# Fitting a minibinder to a charged helix and its neighboring loop

A surface that mixes exposed hydrophobic groups with charges of both signs poses a double problem: a binder must cover the former without burying the latter unpaired. This putative endonuclease from Flavobacteriales presents such a site, formed by a helix and adjoining loops.

Target sequence: MKNYYVYIIKCSDKSYYVGITNNIERRIFEHQEGIDPYSYTFKRRPIELMFKKEFINVDQAIQFEKQLKGWSRKKKEAIINNQWDKLSELSKNNQDSSTGSE

Starting binder: SPEEERRRFYALLKIFVRGIRRLHEELVRRGLPQEEIMRRLYAKLEEVNREIDRFVPNPELVKEGKEIALVLVRKMQ

Backbone model:
């Protein structure tokens, strides 16, 4: 029985990296210690784990990872801050016309 | 506890990984040929693997540590 984690790392350049793993402790260690010099995070260390979400179903984890990778920075920051209710607003209101703005 | 065991394991593994990296940096600084650098890094990996066998009682963590150390050395090629 293996659980899967989808996670967000904040890099030293303030960018976010989204990943998926079945061993979150090992994967964070690998990022922190720079085991793979070709990874996005290697030149952007130190890194900080900002978010993780556990899944029993791997297909749900993969789907969530893909969604999260496609999200804007503001959406990623919303879930990092546990503000899930803001996701609907961030998707709609960036396109909302102001009645007074030209 | 399993949490404490993993914490101790990653603390130990950090020491080994950084030791390998330090050796690599020194060999590059000395200007050794890549073939000789890799020969010495694989020798260091054998030492690290023996230390993992010696100090890590959990066989799953032994496997994990050896895999991580191997990937590290392989990526230095």
């Amino acid at each position: 029985m293996k659980n899967y984690y989808v996670y967000i790392i904040k890099c030293s350049d303030k960018s976010y990296y989204v990943g998926i793993t079945n061993n979150i402790e090992r994967r964070i260690f690998e990022h922190q210690e720079g085991i793979d010099p070709y990874s996005y995070t290697f030149k952007r260390r130190p890194i900080e784990l900002m978010f993780k979400k556990e899944f029993i179903n791997v297909d749900q984890a993969i789907q969530f990872e893909k969604q999260l990778k496609g999200w804007s920075r503001k959406k990623k920051e919303a879930i990092i801050n546990n503000q899930w209710d803001k996701l609907s607003e961030l998707s709609k209101n960036n396109q909302d016309s102001s009645t007074g703005s030209e | 506890s399993p949490e404490e065991e993993r914490r101790r394991f990653y603390a130990l593994l950090k020491i080994f990984v950084r030791g390998i990296r330090r050796l690599h940096e020194e060999l590059v600084r000395r200007g050794l040929p890549q073939e000789e650098i890799m020969r010495r890094l694989y020798a260091k990996l054998e030492e690290v693997n023996r230390e993992i066998d010696r100090f890590v009682p959990n066989p799953e963590l032994v496997k994990e540590g050896k895999e991580i150390a191997l990937v590290l050395v392989r990526k230095m090629q």

The 77-residue minibinder meets the target through helices 1 and 3. Each variant is compared with its parent, the best design so far, and replaces it only by scoring higher. None of these binders was made or assayed; all structures and binding effects are predictions.

## 1. E64K

Binder E64, on helix 3, hydrogen-bonds to target N23 and lies against R26. With lysine here, the variant scores far below the parent and has no reliable pose. A positive charge beside R26 is probably unwelcome, and lysine cannot accept a hydrogen bond as glutamate does.

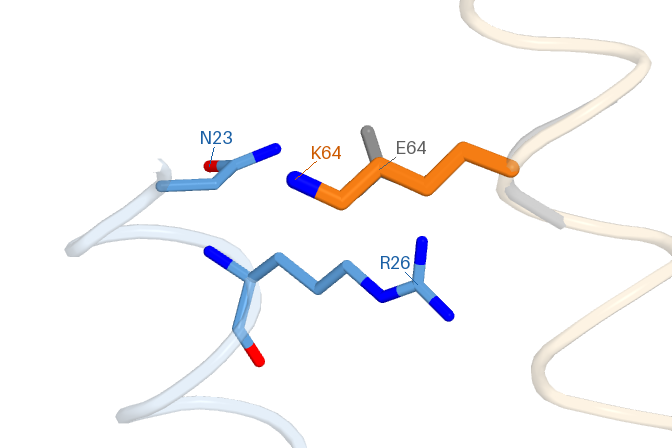
E64K, overlaid on the parent's pose near N23 and R26, with the old side chain gray, the new one orange and target residues blue. Each close-up shows one of several predicted models, with close polar atoms joined by dashes; the text follows the consensus of the predictions, so the two can differ.

## 2. I68F

Binder I68, a turn further along, rests against target R26, F29 and I35. Phenylalanine scores far below it, and the docking becomes uncertain. The ring may be too bulky for this space.

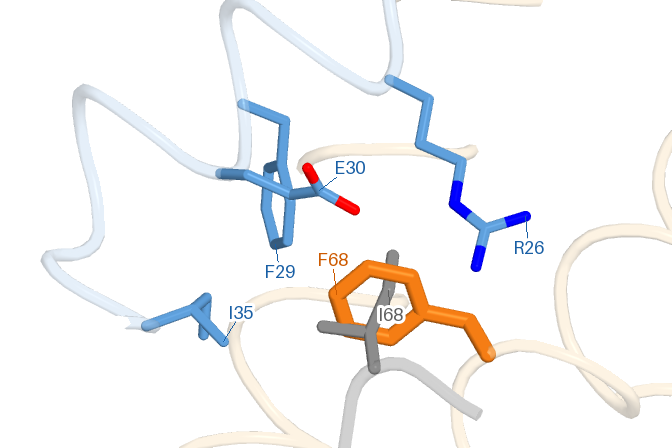
I68F with target R26, F29, E30 and I35.

## 3. I68A

Alanine trims the same side chain, which touches target R26, F29 and I35, to a methyl group. This variant also scores far below the parent, with no dependable placement. Since larger and smaller residues both lose, the position seems to need a close fit.

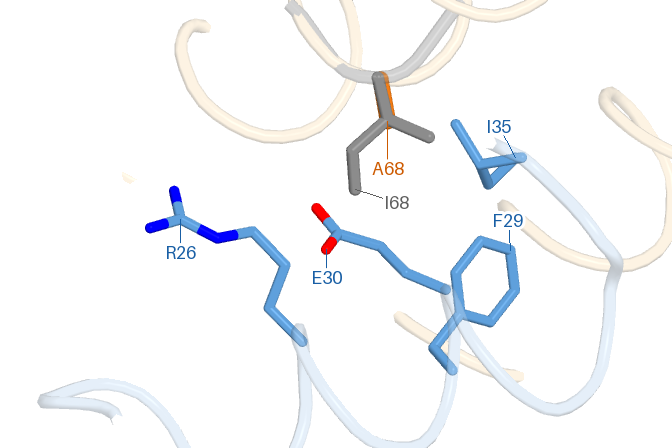
I68A amid target R26, F29, E30 and I35.

## 4. V17L, E64D and I68P

Binder V17, on helix 1, touches target F29 and I35; E64 and I68 both meet R26. Changed together, they score far below the parent and yield no clear pose. Proline probably disrupts helix 3, although the longer leucine and shorter aspartate may contribute.

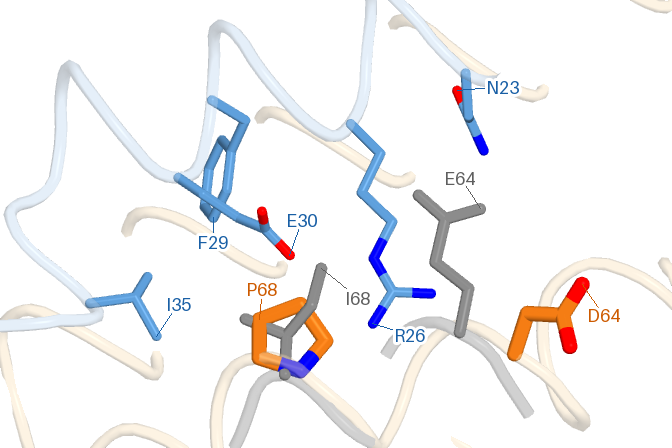
E64D and I68P on the parent's pose, with target N23, R26, F29 and I35.

## 5. E67R

Binder E67, on helix 3, forms a salt bridge with target R26. Arginine scores below the parent, and its complex is poorly defined. The likely cause is that an attraction has become a repulsion.

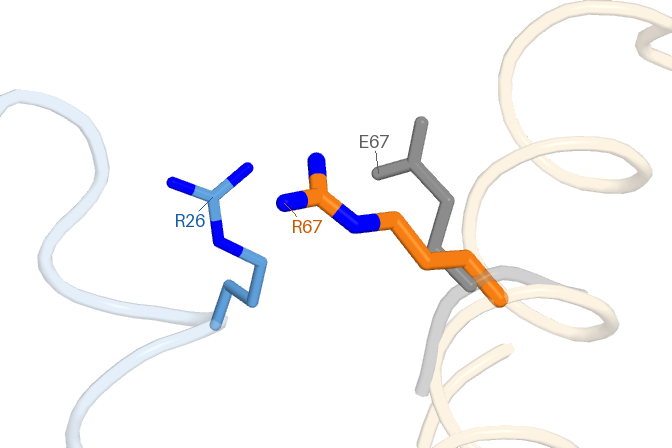
E67R beside target R26.

## 6. Y10W and I68N

Binder Y10 lies across target E25, R26 and F29 and hydrogen-bonds to the R26 backbone, while I68 meets R26, F29 and I35. The pair of changes scores far below the parent, without a trustworthy pose. Tryptophan lacks the hydroxyl and asparagine brings polarity to a hydrophobic contact; either could be responsible.

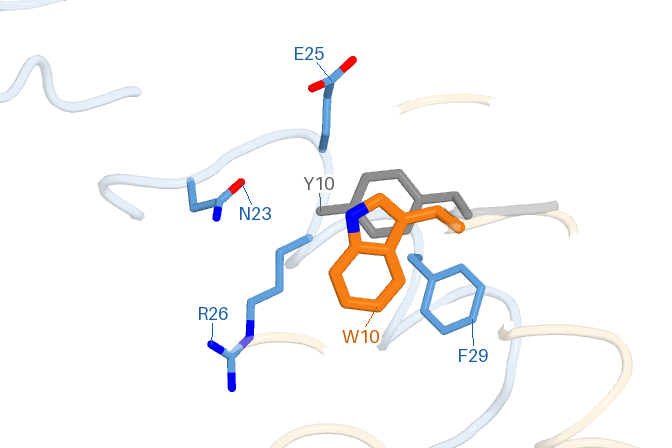
Y10W on the parent's pose, near target N23, E25, R26 and F29.

## 7. L13E and V17A

On helix 1, binder L13 touches target F29, and V17 touches both F29 and I35. The variant scores about level with the parent, which is retained. The binder docks differently: E13 forms a salt bridge with R26 but sits near the like-charged E30, and A17 makes no lasting contact. The new pairing may offset the lost packing.

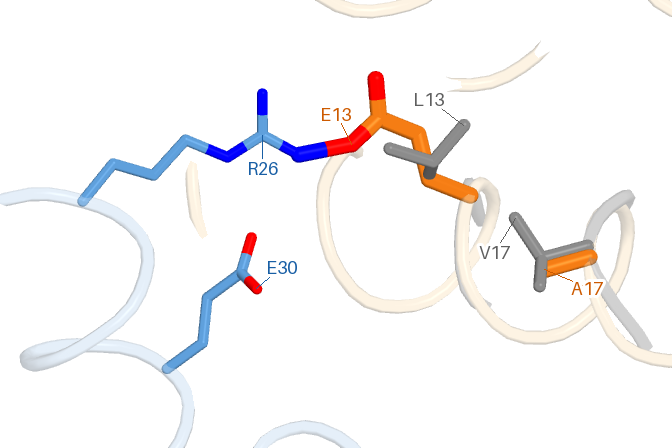
L13E and V17A, with the old binder overlaid on the new pose, near target R26 and E30.

## 8. E67F

Phenylalanine replaces binder E67, the salt-bridge partner of target R26. The variant scores far below the parent and finds no convincing pose. Losing the charge pair may matter, as may the bulk of the ring.

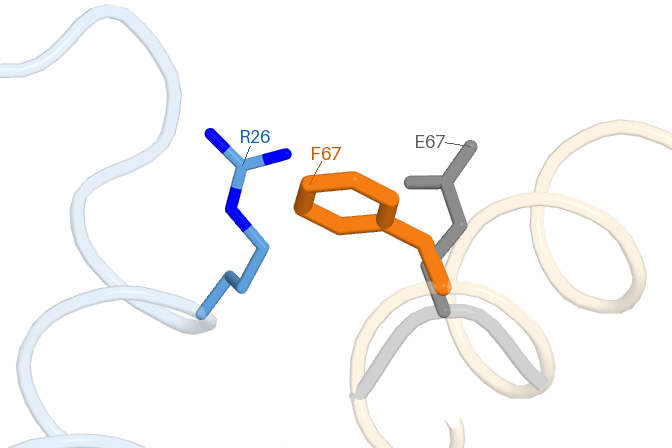
E67F next to target R26.

## 9. E64Q and I68Q

Glutamine replaces both binder E64, at target N23 and R26, and I68, at R26, F29 and I35. The result scores far below the parent, its placement unresolved. Glutamine can still hydrogen-bond, so the missing charge at 64 or the added polarity at 68 is a plausible cause.

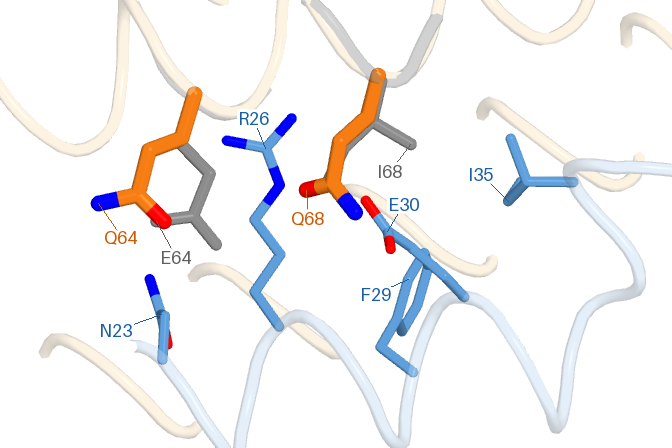
E64Q and I68Q on the parent's pose, with target N23, R26, F29 and I35.

## 10. F55R and E67L

Binder F55, on helix 2, has no persistent target contact, whereas E67 pairs with target R26. This variant scores above the parent, and both changes carry forward. Neither new residue holds a target contact, and binder K75 loses its packing against Y38, so the contacts do not explain the gain. The salt bridge is evidently dispensable in this combination.

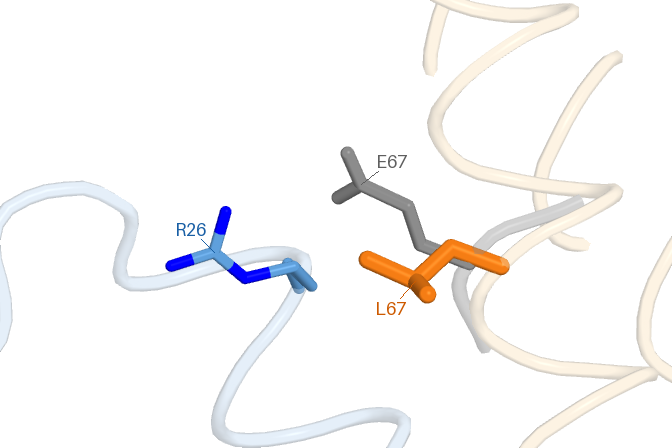
E67L near target R26.

## 11. R6Y, Y10M and V17T

All three positions lie on helix 1: R6 pairs with target E25, Y10 spans E25, R26 and F29, and V17 touches F29 and I35. The variant scores far below the parent, with no reliable docking. It gives up a charge and an aromatic hydrogen-bond donor while making position 17 more polar, and these effects cannot be separated.

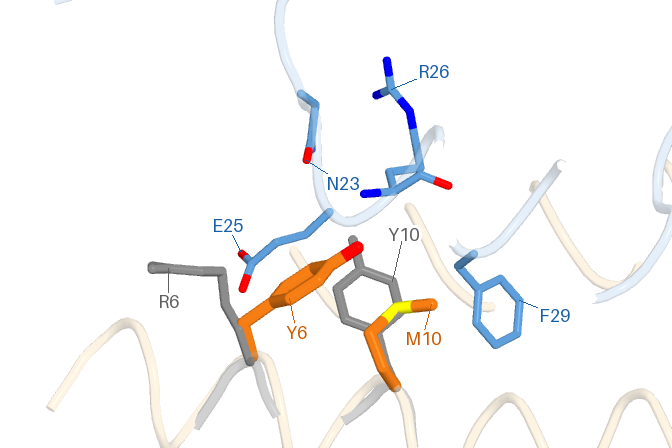
R6Y and Y10M on the parent's pose, with target N23, E25, R26 and F29.

## 12. K14R, R21Q and V28K

In the current parent, binder K14 leans on target E33. R21 hydrogen-bonds to the backbone of E33 and G34 but lies near target R45, and V28 has no regular contact. Together the changes score above the parent, and all are kept.

R14 now packs against F29 and E33 and forms a salt bridge with E33. Q21 retains the E33 backbone bond without placing a positive charge near R45, while K28 stays off the interface. The added pairing and relieved repulsion may both help, but no change is isolated.

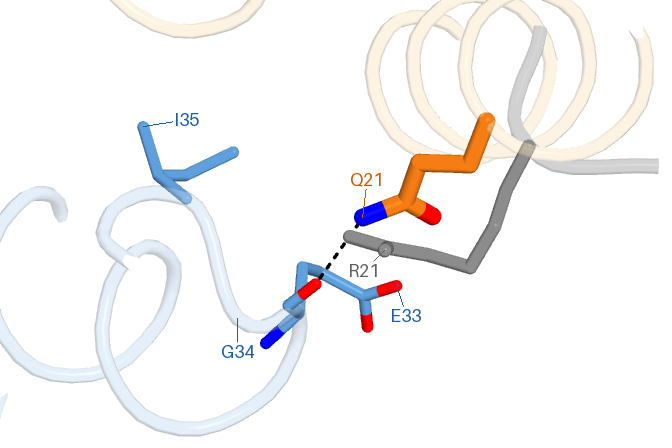
R21Q with target E33, G34 and I35.

## 13. L72F

Binder L72, on helix 3, packs against target I35. Phenylalanine scores far below the parent and leaves the pose in doubt. A rigid ring probably fits against this loop less well than leucine does.

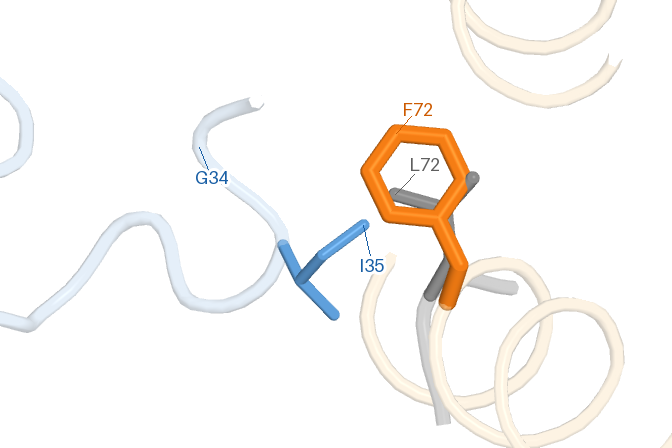
L72F beside target G34 and I35.

## 14. R14K, Q34R and V71L

Binder R14 engages target F29 and E33, binder Q34 on helix 2 has no stable contact, and V71 only grazes I35. The combination scores far below the parent, and no clear complex emerges. Earlier parents docked with K14, so crowding by L71 or an indirect effect of R34 may be involved.

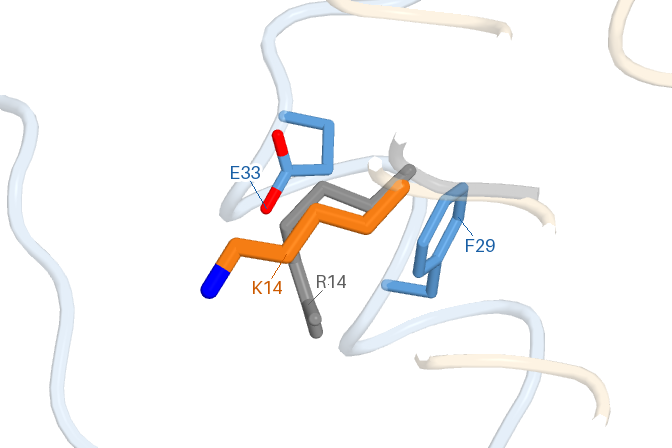
R14K near target F29 and E33.

## 15. R6Q, Y10D and K75D

Binder R6 pairs with target E25, Y10 covers E25, R26 and F29, and K75 pairs with D36 while touching P37. The variant scores far below the parent and lacks a credible pose. Both salt bridges are given up, and the aspartates would lie near E25 and D36, so repulsion probably compounds the loss of the ring.

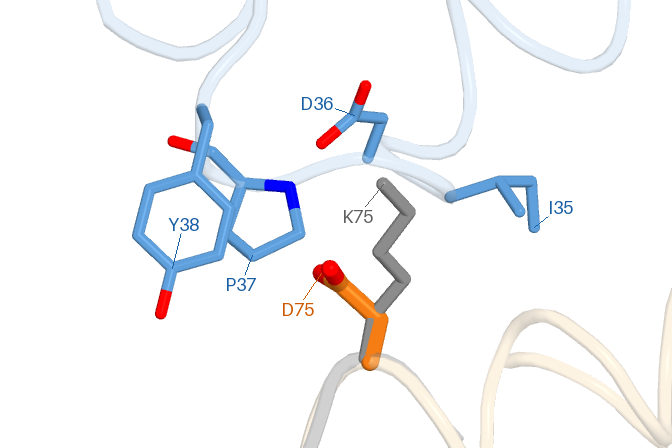
K75D on the parent's pose, with target I35, D36, P37 and Y38.

## 16. L67E

Binder L67, which holds no contact with the target, reverts to glutamate. The variant scores above the parent and takes its place. E67 again forms a salt bridge with target R26, the likely source of the gain. This suggests that variant 10 advanced through F55R despite E67L, although F55R is never tried alone.

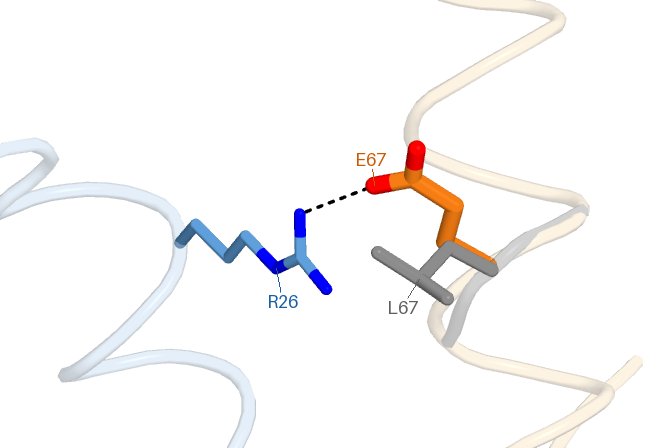
L67E beside target R26.

## 17. Y10F, E64I and E67Q

All three binder residues meet target R26: Y10 bonds to its backbone, E64 packs against it while bonding to N23, and E67 pairs with its charge. With all three replaced, the design scores far below the parent and its docking is uncertain. Removing a hydroxyl and both carboxylates probably leaves R26 short of polar partners.

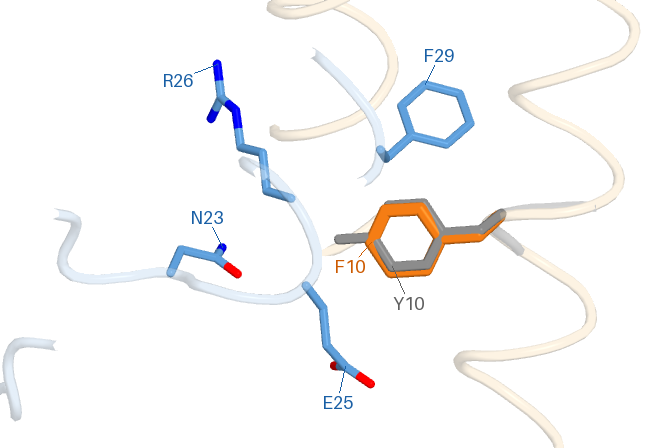
Y10F on the parent's pose, near target N23, E25, R26 and F29.

## 18. R14Q and E64L

Binder R14 touches target F29 and pairs with E33, while E64 meets N23 and R26. This variant scores far below the parent, again without a dependable pose. Glutamine cannot form the salt bridge and leucine cannot form the side-chain hydrogen bond; either loss may account for the result.

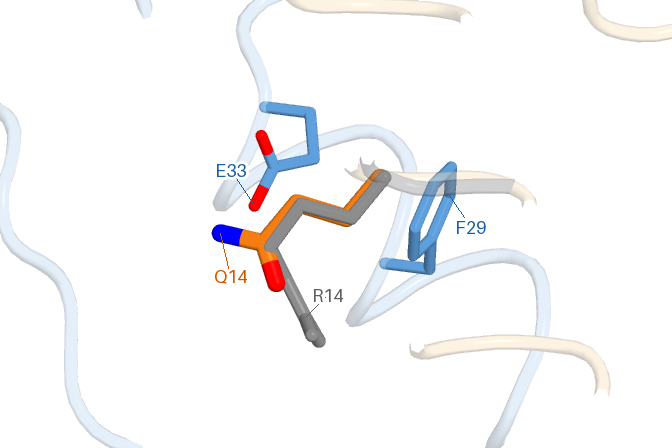
R14Q on the parent's pose, with target F29 and E33.

## The resulting design

Variant 16 is the best overall. It carries K14R, R21Q, V28K and F55R, scores far above the start, and has a confidently predicted interface.

Final binder: SPEEERRRFYALLRIFVRGIQRLHEELKRRGLPQEEIMRRLYAKLEEVNREIDRRVPNPELVKEGKEIALVLVRKMQ

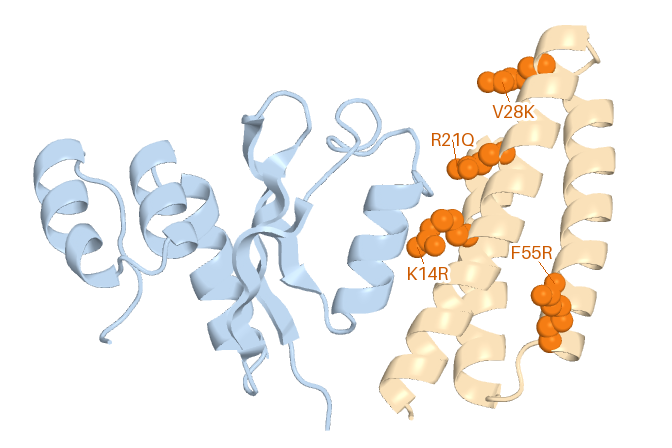
The final complex, with the target pale blue, the binder pale orange and side chains that differ from the start as orange spheres.

## What this target wants

The predictions favor closely fitting aliphatic side chains over target F29 and I35, supplied by binder L13, V17, I68, V71 and L72. The evidence is clearest at 68, where isoleucine outscores both alanine and phenylalanine, and at 72, where leucine outscores phenylalanine. Positions 13 and 17 tolerate a joint change, but in a different pose.

Around this patch, the predictions favor complementary polar groups. Binder E64 and E67 serve target N23 and R26, and Y10 combines ring packing with a bond to the R26 backbone. Binder R6 pairs with E25, R14 and R18 with E33, and K75 with D36, while neutral Q21 bonds to the E33 backbone. Among these, only positions 64 and 67 are changed singly, so the other preferences are less certain.

For predicted binding, avoid positive charge at 64 or 67, phenylalanine at 67, 68 or 72, and a much smaller residue at 68. Proline or polar residues at 68 and replacements for Y10 also look unfavorable, though they appear only alongside other changes.